# Editing a helical minibinder against GL26777

The surface this minibinder covers on GL26777 runs from a group of loops, where aromatic and charged side chains mingle, to a partly hydrophobic helical patch near the C-terminus. Short strands border it. The 94-residue binder lies across this surface mainly through its first and third helices.

Target sequence: MWSNTGAARVQREINTAMHLRSTGGETTERGFKLWLVDQSWSNLCVEIHGPPDSPYEGGVFVVKILVPDTYPVVPPQVEFRTRIWHPNISPESGAISLDILWKGWSPDMSIRTILMTVRNIIANPDMGTPFDDDVARQYIHKHELFVRTAKHWTNRYANGPNIIPEFDEKIQALKDLGMYECLARSILSKKDWDVGKVSHNFLTIKSQHEN

Starting binder: MSKEERRQYIMRVNFYNQLRVIKKLYERVEEIVGGLSPRVQLNSLLKLKRSAIKEQRDNLKKAGVPEEDIKSLMRSFISQLSYFFKEVKKEILE

Predicted starting complex, target first:
Amino acid sequence: MWSNTGAARVQREINTAMHLRSTGGETTERGFKLWLVDQSWSNLCVEIHGPPDSPYEGGVFVVKILVPDTYPVVPPQVEFRTRIWHPNISPESGAISLDILWKGWSPDMSIRTILMTVRNIIANPDMGTPFDDDVARQYIHKHELFVRTAKHWTNRYANGPNIIPEFDEKIQALKDLGMYECLARSILSKKDWDVGKVSHNFLTIKSQHEN
Amino acid sequence: MSKEERRQYIMRVNFYNQLRVIKKLYERVEEIVGGLSPRVQLNSLLKLKRSAIKEQRDNLKKAGVPEEDIKSLMRSFISQLSYFFKEVKKEILE
Repeated sequence: MWSNTGAARVQREINTAMHLRSTGGETTERGFKLWLVDQSWSNLCVEIHGPPDSPYEGGVFVVKILVPDTYPVVPPQVEFRTRIWHPNISPESGAISLDILWKGWSPDMSIRTILMTVRNIIANPDMGTPFDDDVARQYIHKHELFVRTAKHWTNRYANGPNIIPEFDEKIQALKDLGMYECLARSILSKKDWDVGKVSHNFLTIKSQHEN
Repeated sequence: MSKEERRQYIMRVNFYNQLRVIKKLYERVEEIVGGLSPRVQLNSLLKLKRSAIKEQRDNLKKAGVPEEDIKSLMRSFISQLSYFFKEVKKEILE
């Protein structure tokens, strides 16, 4: 059934420009693997490979796209489902700070435009629109640490190849104090891997609750 | 205000409010994990998620965002929250 819904527009975009093969995860002409959630053209998942020569190289990142009924007048909602350490992406929620997803959106843009732009922002962070202050601060002022942190997250969450043993040791130290690994990684990352500072704060919290 | 200006206002309100709510979650999760038993942690995380959902919905309402837009924005926010809590809940159950 043909309609003016955003899903029908997306279906035409994908069938015309990107060539899906079959259901269950398709490689597109542009190297994106895209599939429908619940056979709905308004609910898409896309795999994006980490760009070469970036800390994300070798990683695979899943992005979810939710298409409103009023697409393309209103942009789709786009979020990372694979955790990533990146200045324009929330490390907690996967929300993306990217102008074309809100103030820079134009109805002549497409899902293809979005995917190409998201892939490009991974490689080229936009410091005019940072999402997370801690990640952005690290990117600007401690860039080597940012690169190592991004590689560590890519290894842990996106099957990337780079193991950082120093970070694994710091995470283990916090786990020995009773902190869950995912929290240890997030908090250490935001505090520039200062295990002394993070452990002191956590022990203070525990002593308050034991009294 | 033009239709485009209203759309950008709604998206800006949604962006800054959800950022604020999510940042508060960090300290609350650390307190729950550090202070409570694992079984109590699971219940507390559920209550925290519900509280965050209510706070974001209330923020959008206070800002005058239309109900049809609130429904769509909250669907995305709830998805983001579920993803945020997934790893912590998995580790508690292990």

Every structure here is a prediction, and every outcome is computed from those predicted interfaces rather than measured. Edits always refer to the binder, and the starting design is the first running best.

## Trial 1

L73→M + S79→T + Y83→F + E91→G ranks about the same, so the start stays. The binder settles differently: its residue 79 leaves target E79, residue 83 trades target R81 and R83 for P72, V73 and P107, and residue 73 reaches target W102. Glycine gives up the glutamate's hydrogen bonds to the backbone of target E181 and C182. With the pose changed, the tie says little about whether the original contacts are dispensable.

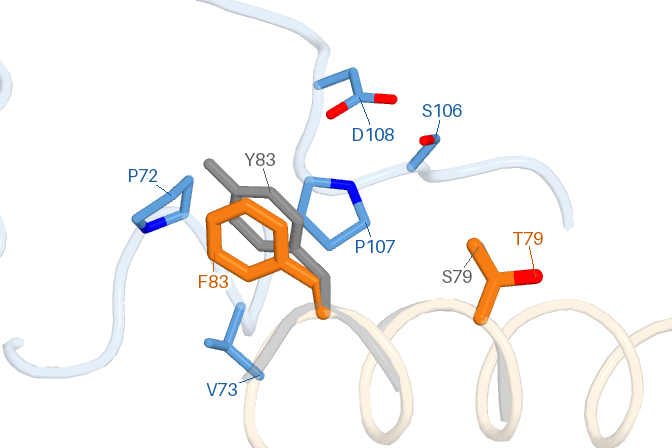
Y83→F and S79→T near target P72, V73, S106 and P107, with old side chains gray, new ones orange and target residues blue. Throughout, dashed lines are the polar contacts of just the one model drawn; the text goes by what most predictions agree on, which may be fewer bonds.

## Trial 2

E31→N + S76→D + E87→R ranks far worse and is dropped. The variant cannot be placed reliably, leaving only the old contacts to reason from. Binder E31 and S76 touch the target modestly, but E87 forms salt bridges with target R83 and R156 and a hydrogen bond to Y157. Putting a positive charge among those arginines is the likeliest problem.

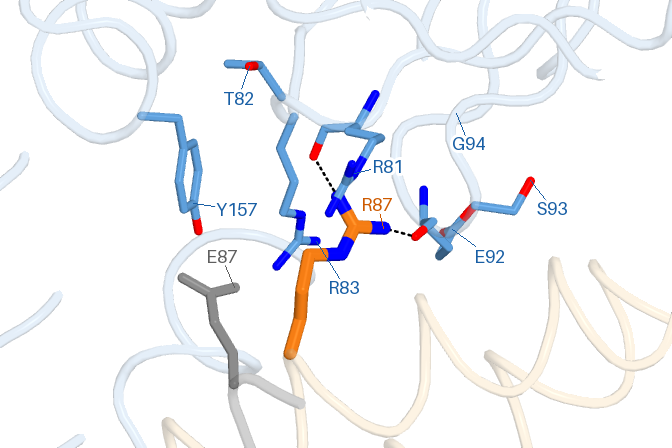
E87→R with target R81, R83, E92 and Y157.

## Trial 3

With Y26→F + S76→Q + Q80→F, the design ranks far worse, and the start is kept. No dependable binding mode emerges. Originally, binder Y26 hydrogen-bonds to target S186, S76 rests against target Q77, and Q80 hydrogen-bonds to target E79. The larger side chains at 76 and 80 may crowd the target's strand, but the edits cannot be separated here.

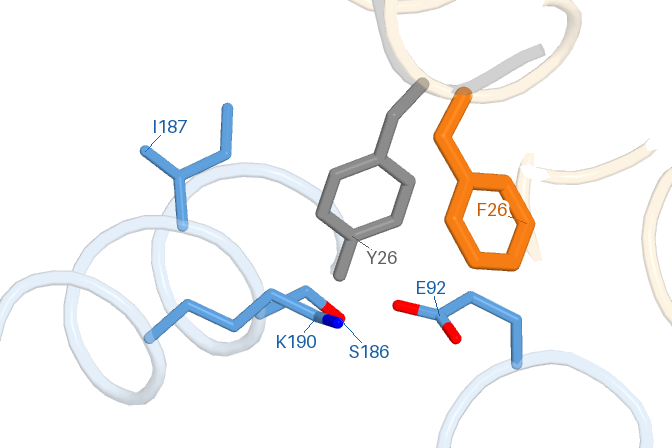
Y26→F with target E92, S186, I187 and K190.

## Trial 4

R7→K + Y83→Q also ranks far worse and is discarded. Its placement is uncertain. In the start, binder R7 hydrogen-bonds to the backbone of target W102, while Y83 lies against target R81 and R83. Lysine keeps the charge but changes the hydrogen-bond geometry, and glutamine lacks a ring to lay against arginines. Either loss could matter.

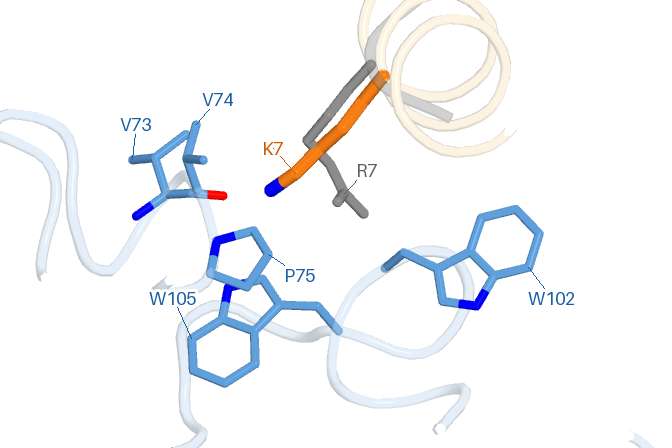
R7→K with target V73, V74, P75 and W102.

## Trial 5

V33→M + Q80→F + F84→Y + I92→W ranks far worse, leaving the running best unchanged. Again the pose is unresolved. Binder V33 and I92 originally meet target Y180, while Q80 and F84 sit by target E79 and E92 respectively. Every replacement is larger, so overcrowding is a reasonable guess.

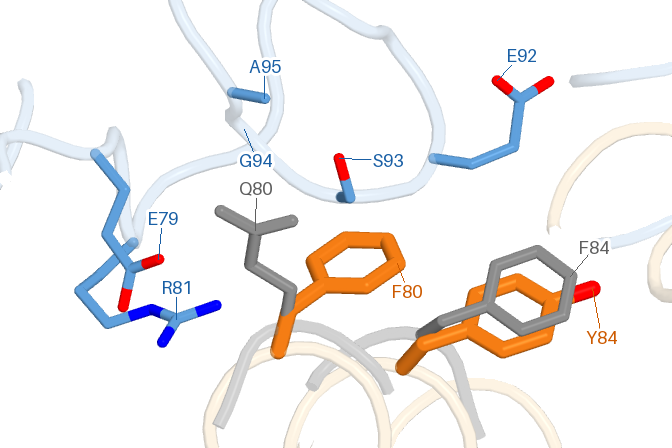
Q80→F and F84→Y with target E79, R81, E92 and S93.

## Trial 6

The combination G35→R + L73→K + E91→M ranks far worse and is set aside. The prediction finds no convincing placement. Binder G35 and L73 only graze the target, whereas E91 hydrogen-bonds to the backbone of target E181 and C182, at the start of a helix. Free backbone NH groups at such sites suit a carboxylate, which methionine cannot mimic. That may contribute, although trial 1 tolerates glycine here in another pose.

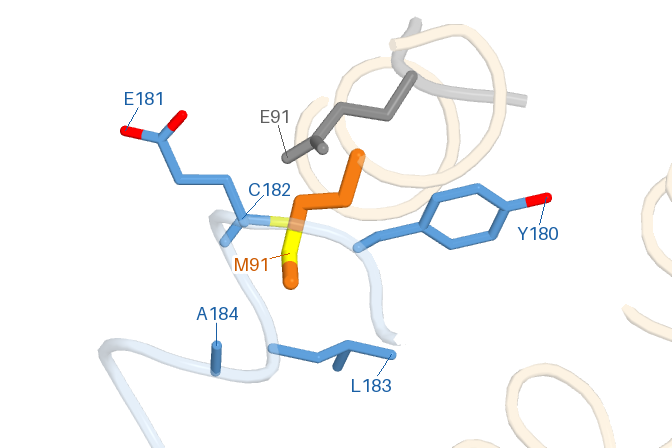
E91→M with target Y180, E181, C182 and L183.

## Trial 7

E68→D + S72→L + V88→I ranks better and becomes the running best. Binder residue 68 has no consistent target contact either way. Residue 72 goes from brushing target Q77 to forming a backbone hydrogen bond with it. I88 keeps the valine's contact with target C182, and its extra carbon may fill that spot more snugly.

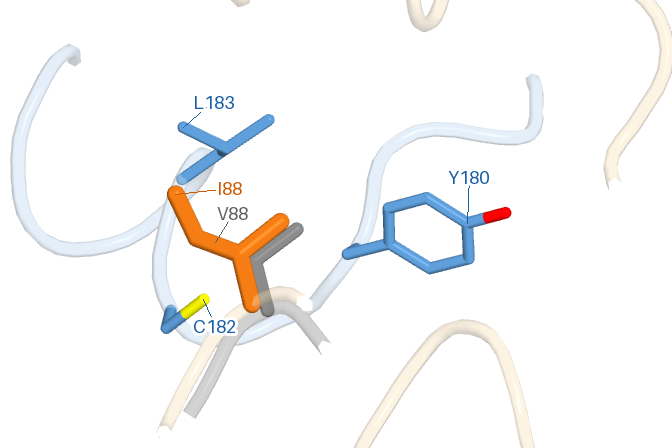
V88→I with target Y180, C182 and L183.

## Trial 8

M11→A + Y26→F ranks better, and both edits carry forward. Binder A11 still touches target W102. F26 retains target E92 but loses the tyrosine's contacts with L183, S186 and K190, including the S186 hydrogen bond. Elsewhere, binder L72 and R75 gain target L66 and E31 makes a backbone hydrogen bond with target H209, while binder K23 loses its salt bridge to target D133.

The local contacts do not explain the gain. They do show that the hydroxyl at 26 is dispensable here, which casts suspicion on the other edits of trial 3.

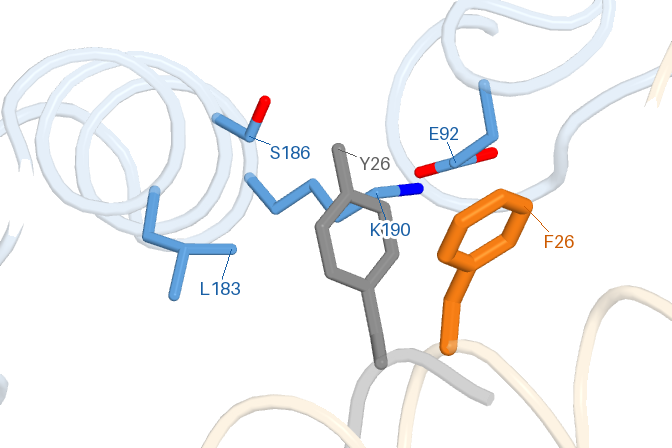
Y26→F with target E92, L183, S186 and K190.

## Trial 9

With F15→Y + G34→V + S79→D, the design ranks better and takes over as the running best. The pose shifts. Binder F15 lay against target S97 and F131; Y15 instead hydrogen-bonds to the backbone of target I96 and L98, with its ring against L101 and W102. Tyrosine suits a loop offering both exposed backbone and hydrophobic side chains.

Binder V34 nestles against target F202, I205 and K206, which glycine only skimmed. Binder D79 replaces serine's hydrogen bonds with salt bridges to target K64 and R81, despite the nearby negative charge of target E79. Any of these could be helping.

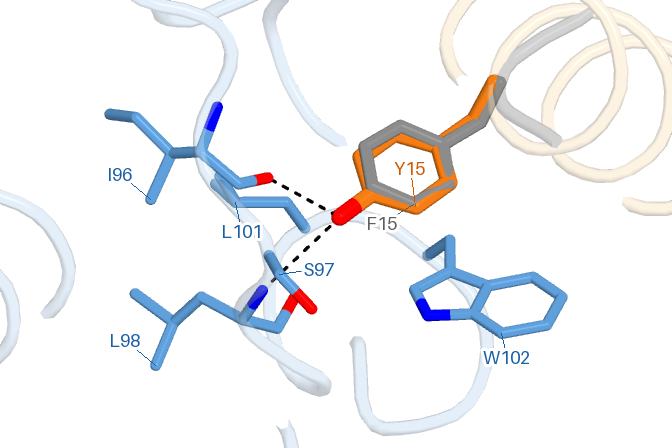
F15→Y with target I96, S97, L98, L101 and W102.

## Trial 10

I22→V + E30→V + G35→L + Q80→M ranks better, and all are kept. Binder E30 sat close to the like charge of target E92; V30 removes that pairing and contacts target L183 as well as I187. Binder L35 reaches target I205 and H209, and F26 now lies against target L183, S186 and I187. Better hydrophobic coverage of these helices is a plausible explanation.

Binder M80 stays against target E79 and S93 without glutamine's hydrogen bonds, and residue 22 remains marginal beside target S93.

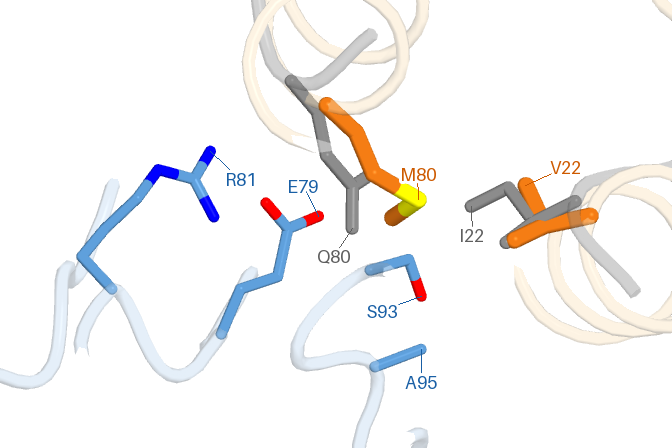
Q80→M and I22→V with target E79, R81, S93 and A95.

## Trial 11

F26→E + V34→A + I88→L + E91→P ranks far worse, so the running best stands. In a shifted pose, binder E26 gains a salt bridge to target K190 and a hydrogen bond to S186, but loses I187 and brings negative charge near target E92. Binder A34 keeps its partners, while L88 loses target C182. Proline, which disrupts helices, gives up the hydrogen bonds to the backbone of target E181 and C182. The new polar contacts apparently cannot offset these costs.

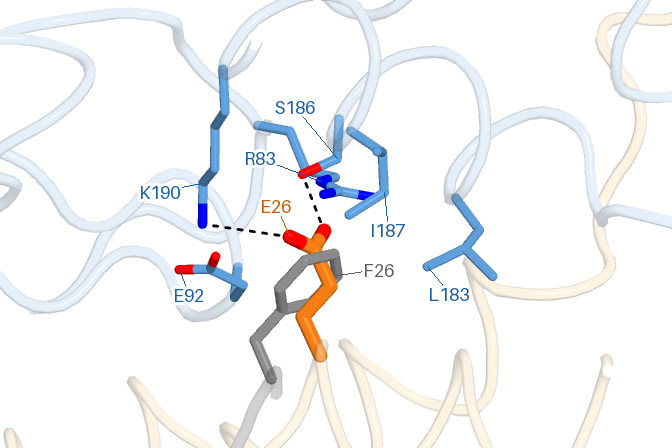
F26→E with target E92, L183, S186, I187 and K190.

## Trial 12

Q8→R + R12→E + R75→Q ranks far worse and is not kept. Binder residue 8 moves its hydrogen bond from the backbone of target V73 to that of K103. Binder E12 keeps target W102 but loses K103, and Q75 merely brushes target L66. Binder E4, R7 and A11 also lose their contacts with target V73, T70 and V74 respectively, suggesting that the start of helix 1 sits less well.

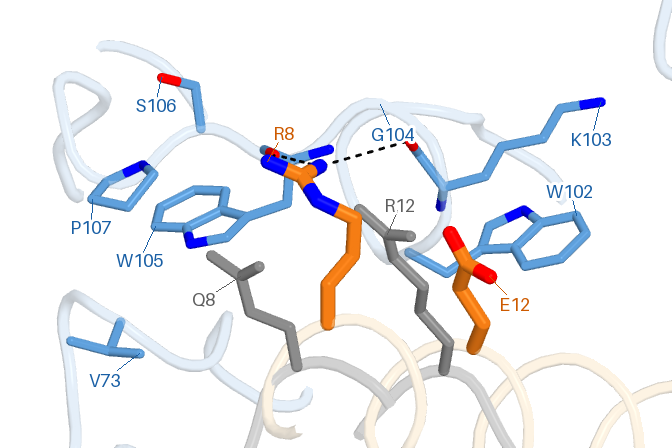
Q8→R and R12→E with target V73, W102 and K103.

## Trial 13

The pair F26→E + L35→F ranks far worse and is rejected. Binder F35 keeps the leucine's partners, target I205 and H209. Binder E26 leaves target L183, S186, I187 and K190, hydrogen-bonding to S90 and S93 beside the negative E92. Binder V30 also loses target I187. Together with trial 11, this points to glutamate being a poor replacement for the ring, though it is never tested alone.

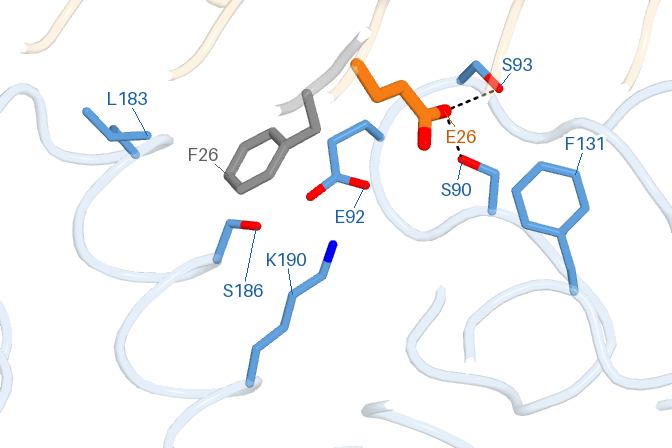
F26→E with target S90, E92, S93, L183 and K190.

## Trial 14

R12→E + R75→Q ranks far worse, and the running best holds. No trustworthy pose is found. This is trial 12 without Q8→R, so these edits suffice for a large drop. Binder R12 normally lies against target W102 and K103, while R75 has no stable partner, making position 12 the stronger suspect. Arginine can lie favorably along a tryptophan ring, which may matter more than offering K103 an opposite charge.

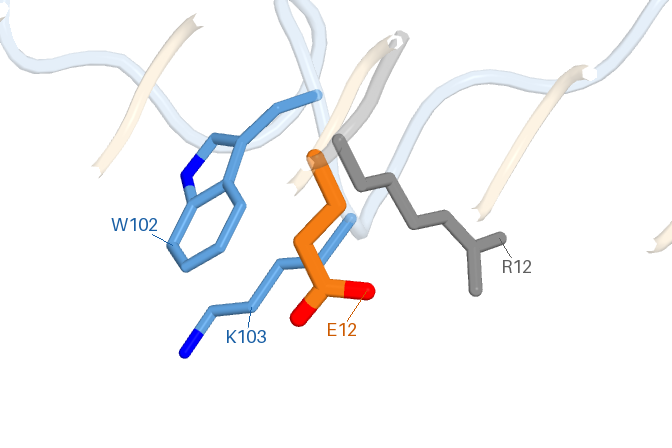
R12→E with target W102 and K103.

## Trial 15

E4→Q + R7→W + F26→Y + Y83→R ranks far worse and is dropped. As the pose shifts, binder residue 4 loses target V73, and residue 7 exchanges target T70 for V74 and P75. Binder Y26 keeps only target L183 and S186. The binder's new R83 faces the like charge of target R81 and lacks the tyrosine's hydrogen bond to the backbone of target R83. Repulsion and a displaced helix 1 may both contribute.

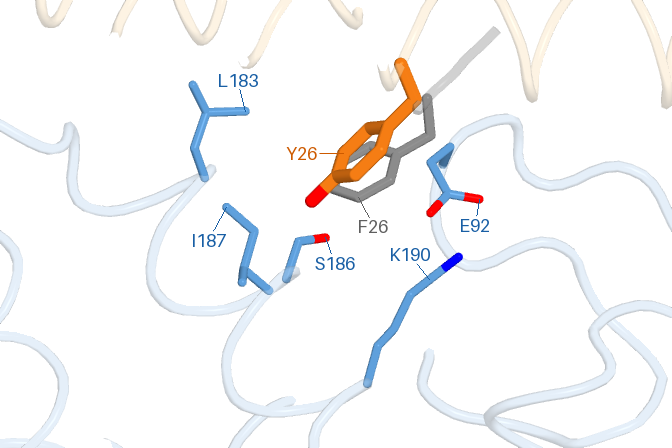
F26→Y with target E92, L183, S186, I187 and K190.

## The overall best and what the target wants

The overall best is the trial 10 design, combining the edits of trials 7 through 10. It ranks far better than the start, with a confidently predicted interface.

Final binder: MSKEERRQYIARVNYYNQLRVVKKLFERVVEIVVLLSPRVQLNSLLKLKRSAIKEQRDNLKKAGVPEDDIKLLMRSFIDMLSYFFKEIKKEILE

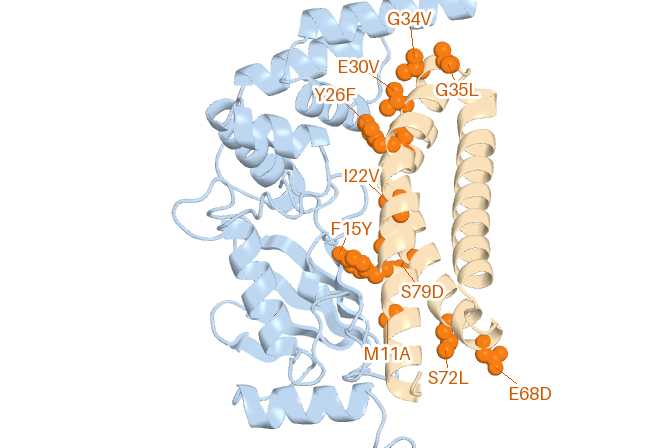
The final complex, with the target pale blue, the binder pale orange and side chains that differ from the start as orange spheres.

Because edits come in groups, individual preferences remain inferences. On the target's C-terminal helices, the predictions favor hydrophobic coverage: phenylalanine at binder 26 and aliphatic side chains at 30, 33, 34 and 35, covering target L183, I187, F202 and I205. Isoleucines at binder 88 and 92 continue this against target Y180 and C182.

Around target W102, they favor arginine at binder 12 and a tyrosine at 15 that reaches the loop backbone. Along helix 3, they favor aspartate at 79 for target K64 and R81, glutamate at 87 for target R83 and Y157, and glutamate at 91 for the backbone of target E181 and C182. Between these, binder M80, Y83 and F84 cover target S93 and its neighbors.

The predictions argue against acids at binder 12 and 26, arginine at 83 or 87, proline at 91, and enlarging several interface side chains on helix 3 at once.